# Shaping a minibinder against a Holliday junction resolvase

The target is a bacterial Holliday junction resolvase: MPSRASRKGYSGEREVVNMLRELGWKAKRAFGSDGRSMGTYSDVDIKAKKGDLEILVQVKRRKRFALYKFFKNSDVVAIRADHKPWLYVLTEEMWKSVSHLIKK

The starting binder has 73 residues: MEYTMKLKIDLDGVPVEISNEFPEDTPKKEAKRSLMGEAMANAALFLKRAKGDPEAKAVAKRFLDKVQEALKQ

Structure prediction before any mutation:
């Protein structure tokens, strides 16, 4: 049987795939969550396409993440390490709104 | 060392720029994917501020279309 961490990761991937499909993405996930790829990089969990746009998704699900406190009064959290590009973290609501705009 | 990738879009006479800094060894394809993500974040924030205004949705959609087209080059 898979470990607890493996089962949590598998459930998280299924939730994200389902959300992407509800938003019109053609999404499929890697088998397992153990790093086997579906013709992409080994750390990618989901490949999703909508129109001409293709995205590669890695799913992380934990009991806690430190990032949620930053959304108390903010819509977007922008983060970077020195000499690294900015990364932008969106809530699910904001992700859904912009996903709706992507041409099918 | 770093390099900057900038994308400038004209939305009906209004200049809009997105940019980011990348480690020197970042492939251009990866940098373009990052700028697409940044564009999506900007559009999402714009839509939240517009509170569902249909005109804002049209503008955001055209913005994202232009970004996608520009990044194919």
């Amino acid at each position: 049987m898979p470990s607890r961490a493996s089962r949590k990761g598998y459930s998280g991937e299924r939730e994200v795939v389902n959300m992407l499909r509800e938003l019109g993405w053609k999404a499929k996930r890697a088998f397992g969550s153990d790093g086997r790829s579906m013709g992409t990089y080994s750390d990618v969990d989901i490949k999703a396409k909508k129109g001409d746009l293709e995205i590669l998704v890695q799913v992380k699900r934990r009991k806690r993440f430190a990032l949620y406190k930053f959304f108390k009064n903010s819509d977007v959290v922008a983060i970077r390490a020195d000499h690294k590009p900015w990364l932008y973290v969106l809530t699910e609501e904001m992700w859904k709104s912009v996903s709706h705009l992507i041409k099918k | 060392m770093e390099y900057t990738m900038k994308l400038k879009i004209d939305l009906d006479g209004v200049p809009v720029e997105i940019s980011n800094e990348f480690p020197e060894d970042t492939p251009k394809k990866e940098a373009k994917r990052s700028l697409m993500g940044e564009a999506m974040a900007n559009a999402a924030l714009f839509l939240k501020r517009a509170k569902g205004d249909p005109e804002a949705k049209a503008v955001a959609k055209r913005f994202l279309d232009k970004v996608q087209e520009a990044l194919k080059q």

The target's site combines a hydrophobic helix face (M94, W95, V98, L101), strand residues such as L53 and Y88, and loops bearing D52, D75, R80, H83, P85 and W86. The binder meets it with two strands and two helices.

Every structure and outcome here is computed, with no binding measurement behind it. Each variant mutates the best binder so far, called the reference, and is compared with it.

## E to L at position 2, L to V at 45, K to R at 48

What follows from one mutation in the first strand and two conservative ones in the first helix?

Result: a predicted loss. In the reference, E2 hydrogen-bonds to the target's H83, L45 lies against its D75, V76 and M94, and K48 forms a salt bridge with D75. The variant has no reliable placement, so its contacts are unknown and no single cause emerges.

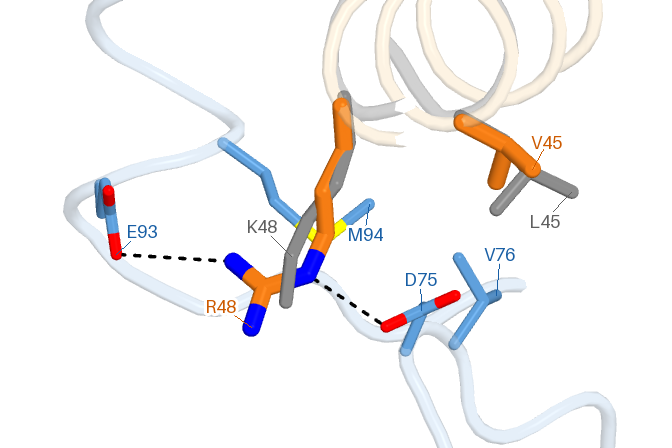
K to R at 48 and L to V at 45 near the target's D75, V76, E93 and M94, with old side chains gray, new ones orange and target residues blue. Each close-up shows one of several predicted models, with close polar atoms joined by dashes; a bond that most other predictions lack is treated as absent in the text.

## N to S at position 20, E to Y at 21, A to E at 44

How does the binder take two second-strand mutations and a new first-helix charge?

Result: the predicted loss is large, and the binding mode is uncertain. N20 normally hydrogen-bonds to the target's W86 backbone, and E21 pairs with its R80. A44 faces the target's M94 and V98, plausibly an awkward spot for a larger, charged group.

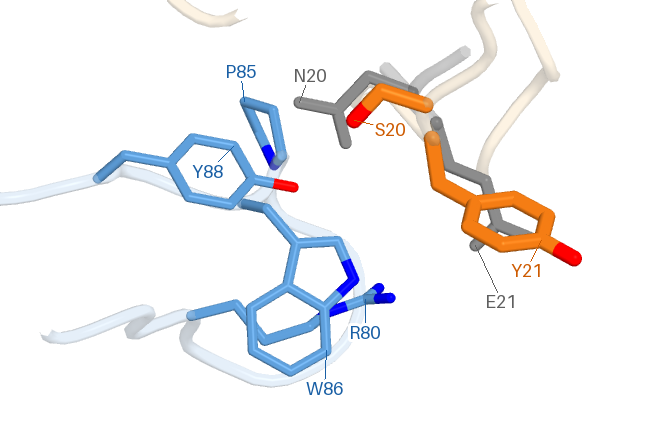
E to Y at 21 and N to S at 20, overlaid on the earlier pose, with the target's R80, P85, W86 and Y88.

## M to H at position 40, A to I at 60, Q to F at 68

What do three bulky replacements across the helices bring?

Result: a large predicted loss, with no dependable pose. The flexible M40 nestles against the target's W95, V98 and I102, a greasy patch that may suit polar histidine poorly. A60 and Q68 only graze the target, but their replacements could contribute.

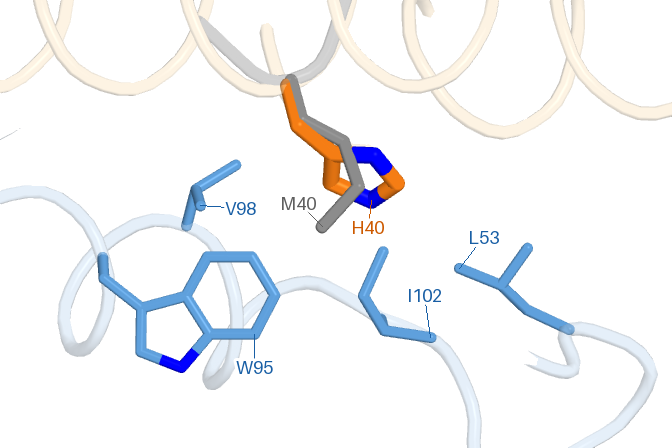
M to H at 40, superimposed on the earlier pose, with the target's L53, W95, V98 and I102.

## E to Q at position 21, L to Y at 64

What if the second strand drops a charge and the second helix acquires a ring?

Result: predicted binding weakens. Glutamine cannot keep the salt bridge to the target's R80, and tyrosine is bulkier than the leucine resting on its L101. Without a trustworthy pose, these effects cannot be separated.

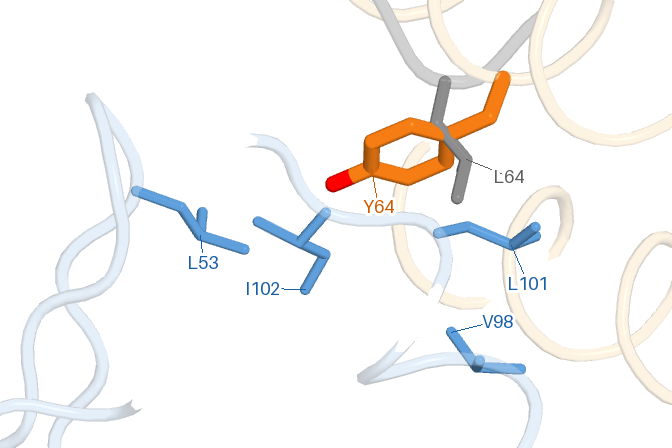
L to Y at 64 with the target's L53, V98, L101 and I102.

## E to R at position 21, M to L at 36

How does a charge reversal fare alongside a hydrophobic swap in the first helix?

Result: this pair gives a predicted loss and an unresolved placement. Arginine might repel the target's R80, the partner of E21. Leucine might also fit the target's L53 less well than M36 does.

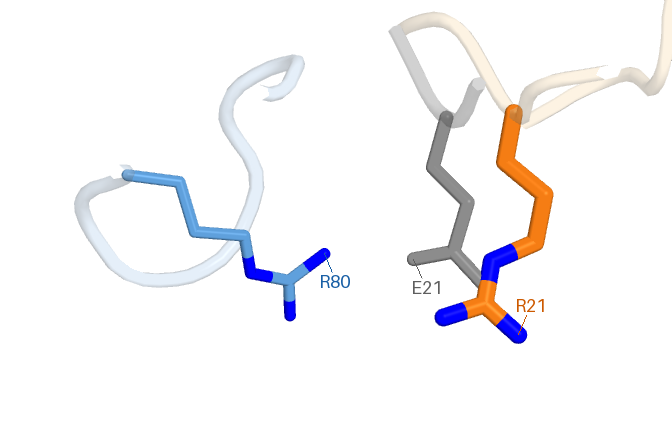
E to R at 21 with the target's R80.

## N to M at position 20, K to R at 48

What comes of a hydrophobic strand residue and a broader positive group on the first helix?

Result: a large loss is predicted, without a clear pose. Arginine retains the charge that complements the target's D75, whereas methionine removes the polar amide beside its P85 and W86. That casts suspicion on position 20, although both variants carrying R48 lose.

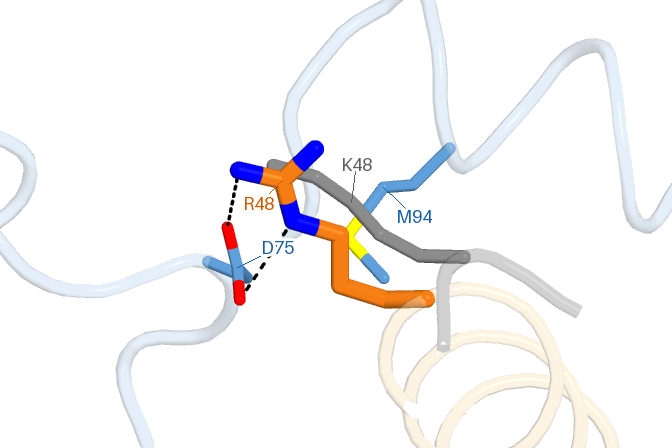
K to R at 48 with the target's D75 and M94.

## A to F at position 44, A to F at 60

What happens when an alanine in each helix becomes aromatic?

Result: predicted binding falls sharply. A44 already reaches the target's M94 and V98, and A60 skims its L101. No convincing pose emerges, perhaps because the rings lack room.

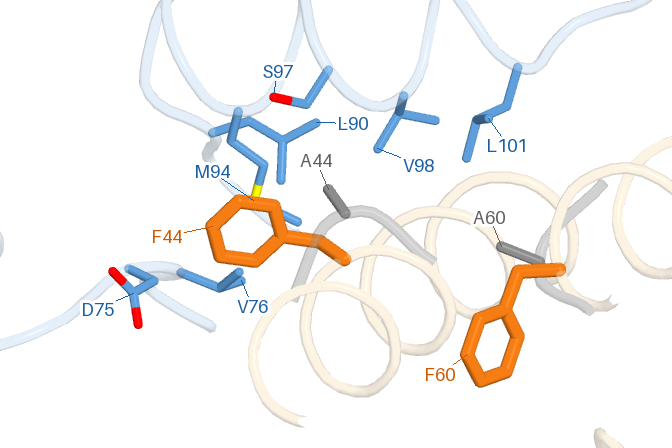
A to F at 44 and 60 with the target's D75, V76, L90, M94, S97, V98 and L101.

## D to E at position 10, A to V at 31

What does slightly enlarging one first-strand and one first-helix residue do?

Result: a predicted gain, making this variant the reference. Neither position touches the target consistently, before or after, and the binder's E2 stops packing on the target's H83. The contacts do not explain the gain.

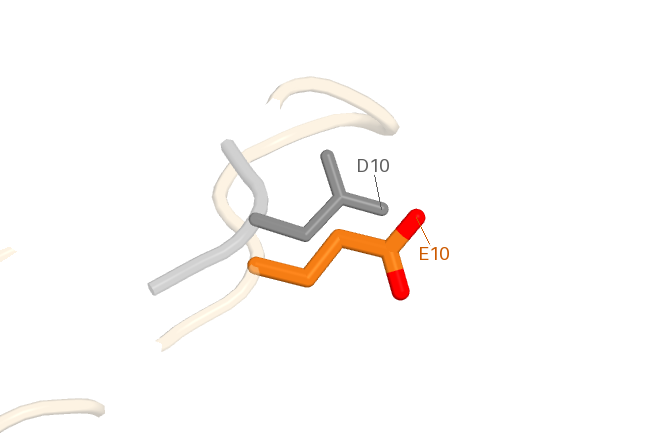
D to E at 10, with no target residue near enough to draw.

## S to N at position 34, K to G at 51, K to T at 61

How does the binder respond to a first-helix amide and two fewer lysines?

Result: predicted binding improves, and all three mutations carry forward. N34 brushes the target's L87 as well as the P85 and W86 that serine reached. Loop position 51 has no steady contact, and position 61 remains marginal. The binder's D65 now packs and forms a salt bridge with the target's K103, which may help, though no mutation earns individual credit.

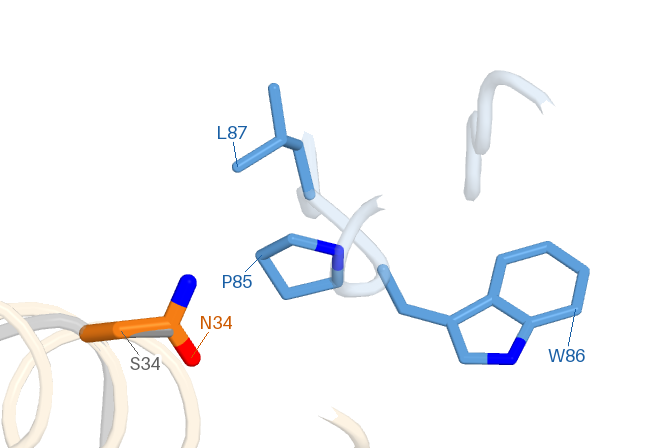
S to N at 34 with the target's P85, W86 and L87.

## E to Y at position 38, M to S at 40

What if one first-helix residue grows while another shrinks?

Result: a large predicted loss. Y38 lies against the target's Y88 as glutamate did, but S40 keeps only V98, giving up the target's W95 and I102. Lost hydrophobic cover is a likely cause. New contacts from the binder's N34 to the target's W86 backbone, and from L45 to D75, do not compensate.

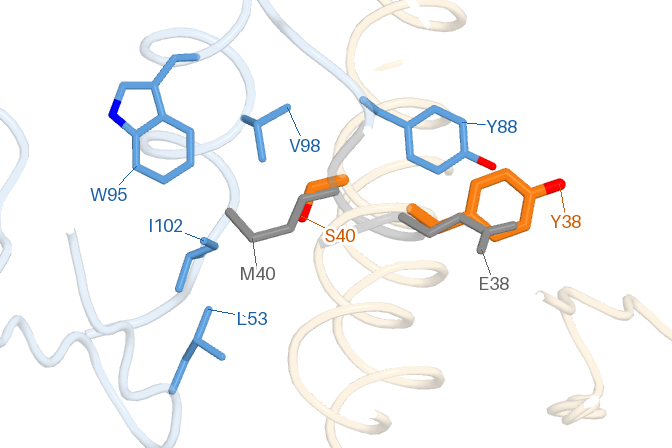
M to S at 40 and E to Y at 38 with the target's L53, Y88, W95, V98 and I102.

## R to A at position 33, A to Y at 44

And what about moving bulk along that helix?

Result: again the predicted loss is large, with no settled pose. R33 only grazes the target's Y41, while A44 sits against its M94. Every enlargement of position 44 accompanies a large loss, suggesting tight space.

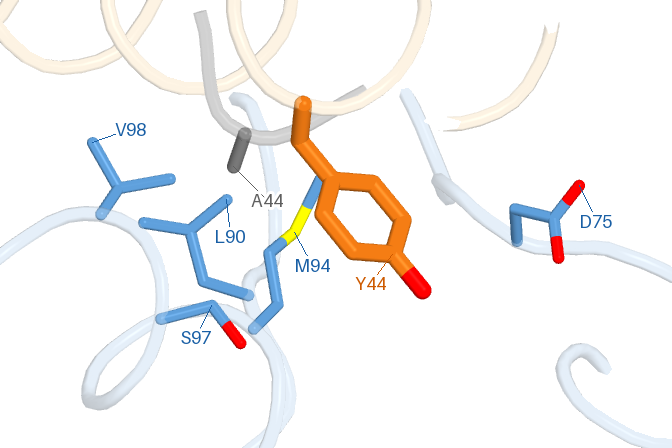
A to Y at 44 with the target's D75, L90, M94, S97 and V98.

## Y to F at position 3, Q to M at 68

What do less polar residues in the first strand and second helix offer?

Result: a predicted gain, and both mutations enter the reference. Position 3 has no steady target contact either way. Q68 skims the target's D52, L53 and I102, whereas M68 settles onto L53, plausibly a good match for a flexible hydrophobic chain. The binder's N34 gains a hydrogen bond to the target's W86 backbone, while D65 loses its packing on the target's K103.

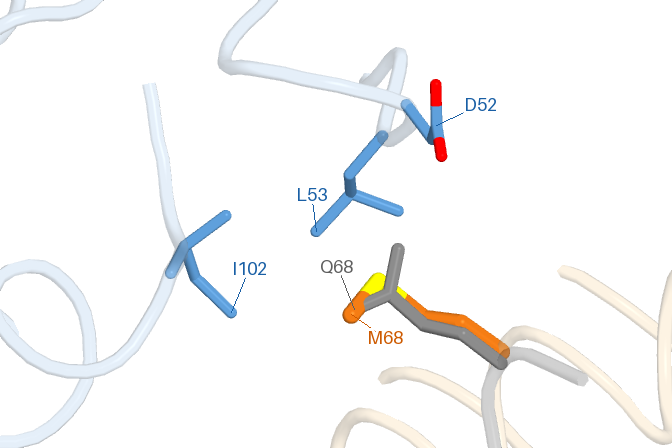
Q to M at 68 with the target's D52, L53 and I102.

## A to Q at position 50, K to E at 57

Does a first-helix amide plus a second-helix charge reversal matter?

Result: predicted binding barely moves, and the reference stays. Position 50 lacks steady target contact. K57 rests on the target's L101, while E57 merely brushes H100 and L101, so that packing appears dispensable.

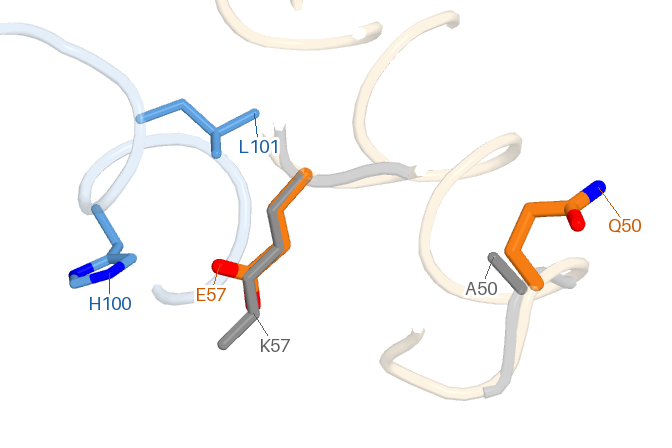
K to E at 57 and A to Q at 50 with the target's H100 and L101.

## K to T at position 8, G to N at 52, K to E at 57

How does that reversal fare with strand and loop mutations?

Result: essentially no predicted change. Binder positions 8 and 52 form no lasting contacts, and E57 again only grazes the target's L101. The binder's K72 adds packing on the target's D52, without evident benefit.

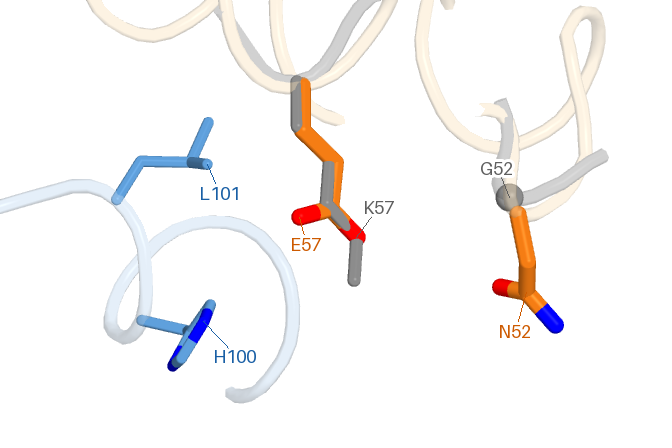
K to E at 57 and G to N at 52 with the target's H100 and L101.

## V to K at position 14, E to T at 21

What if the second strand gains a positive charge and sheds a negative one?

Result: the prediction is about level. Position 14 has no steady target contact. T21 gives up the salt bridge and lightly touches the target's R80, K84 and P85. The bridge therefore seems optional, and its removal alone is unlikely to explain the earlier losses.

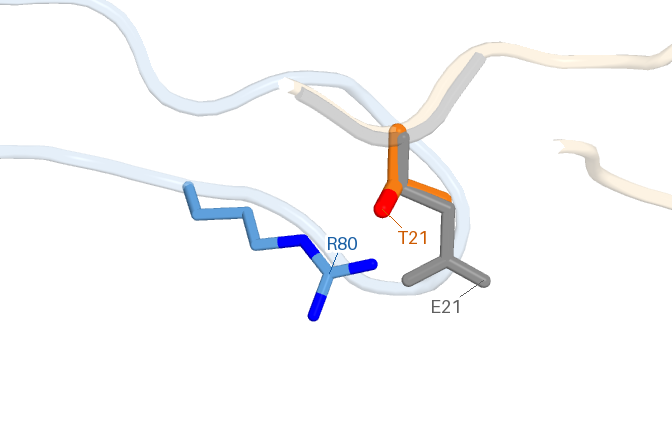
E to T at 21 with the target's R80.

## E to R at position 38, A to V at 60

What follows from reversing a first-helix charge and enlarging a second-helix alanine?

Result: a predicted loss. R38 keeps the packing on the target's Y88 and adds a hydrogen bond, while V60 presses on its L101. The binder's L64 shifts from L101 to the target's V98, which A43 and L47 also reach. The added contacts may reflect a displaced fit.

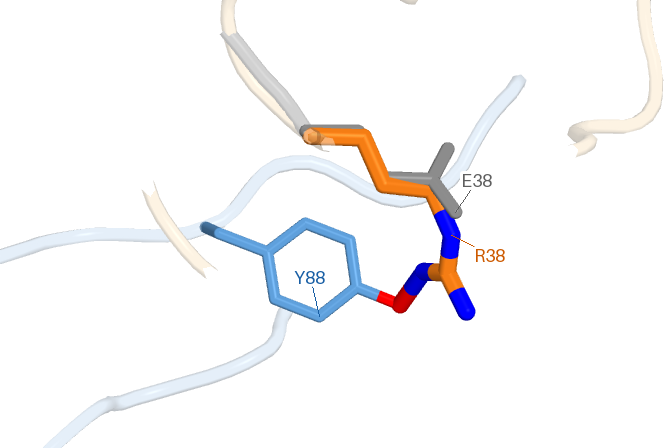
E to R at 38 with the target's Y88.

## I to V at position 9, K to E at 57, T to K at 61

What does trimming a strand residue and rearranging second-helix charges achieve?

Result: neither a gain nor a loss to speak of is predicted. Position 9 makes no steady target contact. E57 packs on the target's L101 as lysine did, and K61 joins it, suggesting a tolerant edge.

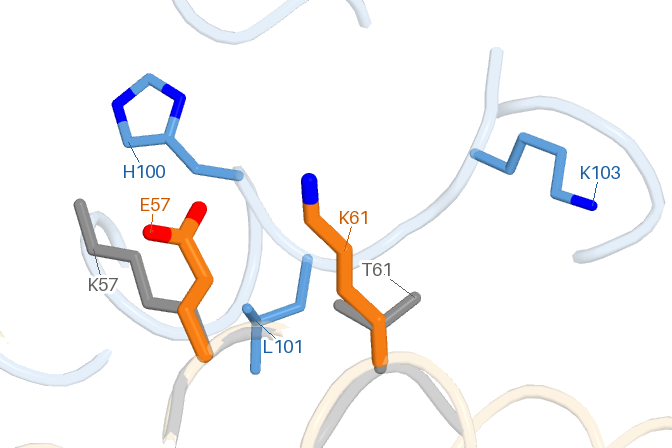
T to K at 61 and K to E at 57 with the target's H100, L101 and K103.

## N to F at position 20, A to L at 60

How do larger hydrophobic residues fare in the second strand and second helix?

Result: predicted binding drops steeply, and the pose is uncertain. The reference's N20 fits against the target's P85 and W86 and bonds to the latter's backbone, while A60 skims its L101. Either replacement could crowd the interface.

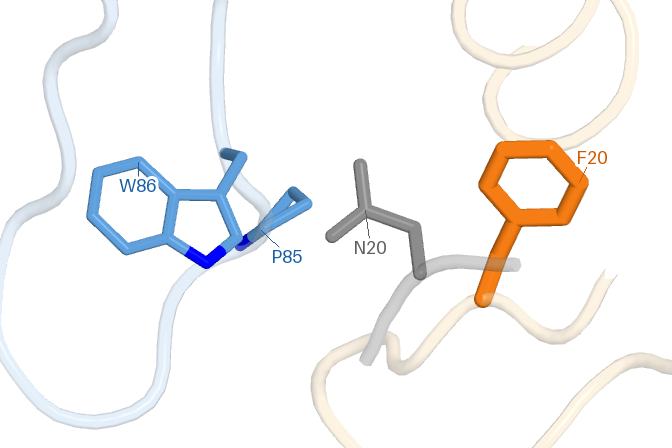
N to F at 20, placed on the earlier pose, with the target's P85 and W86.

## E to L at position 2, F to L at 22

What does a leucine in each strand do?

Result: a large predicted loss. L2 touches the target's H83 but loses the hydrogen bond. L22 still meets its P85, yet N20 leaves P85 and N34 loses its bond to the W86 backbone. The grip on this loop seems to loosen, despite new packing of M68 on the target's I102 and K72 on its D52.

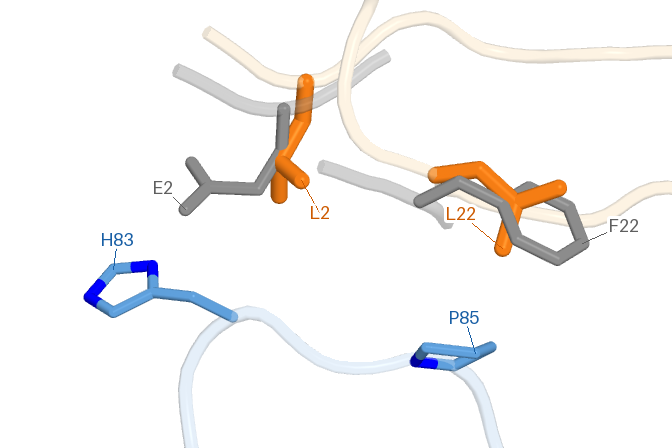
E to L at 2 and F to L at 22 with the target's H83 and P85.

## What the target wants

The best design is: MEFTMKLKIELDGVPVEISNEFPEDTPKKEVKRNLMGEAMANAALFLKRAGGDPEAKAVATRFLDKVMEALKQ

It combines the mutations to F3, E10, V31, N34, G51, T61 and M68, for a large predicted gain over the start and a confidently modelled interface.

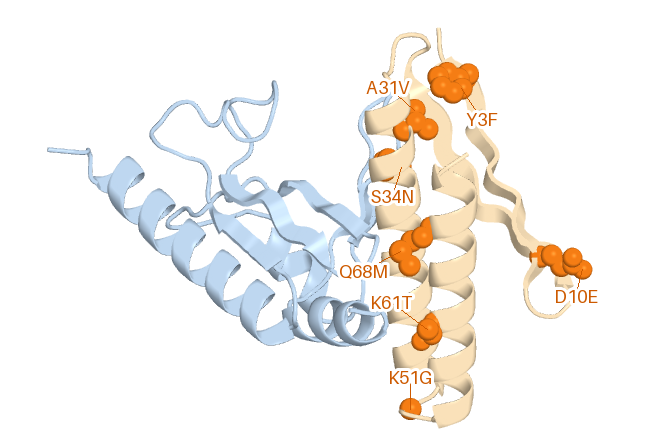
The final complex, with the target pale blue, the binder pale orange and side chains that differ from the start as orange spheres.

The predictions favor hydrophobic cover of the target's helix: binder M40 on W95 and V98, A44 and L45 on M94, and L47 and L64 on L101. Binder M36 and M68 cover the target's L53, while E38 and A41 meet its Y88.

Along the target's loop, they favor polar E2 at H83, aromatic F22 at P85, and asparagines at 20 and 34, both bonding to the W86 backbone. Binder D65 and K72 complement the target's K103 and D52, and K48 lies against its D75. Position 57 accepts either charge, and position 21 tolerates threonine.

Since mutations always come in groups, the warnings are inferences. The predictions favor keeping small alanines at 44 and 60, and disfavor polar replacements for M40, substitutions at N20, and bulk added merely to make more contacts.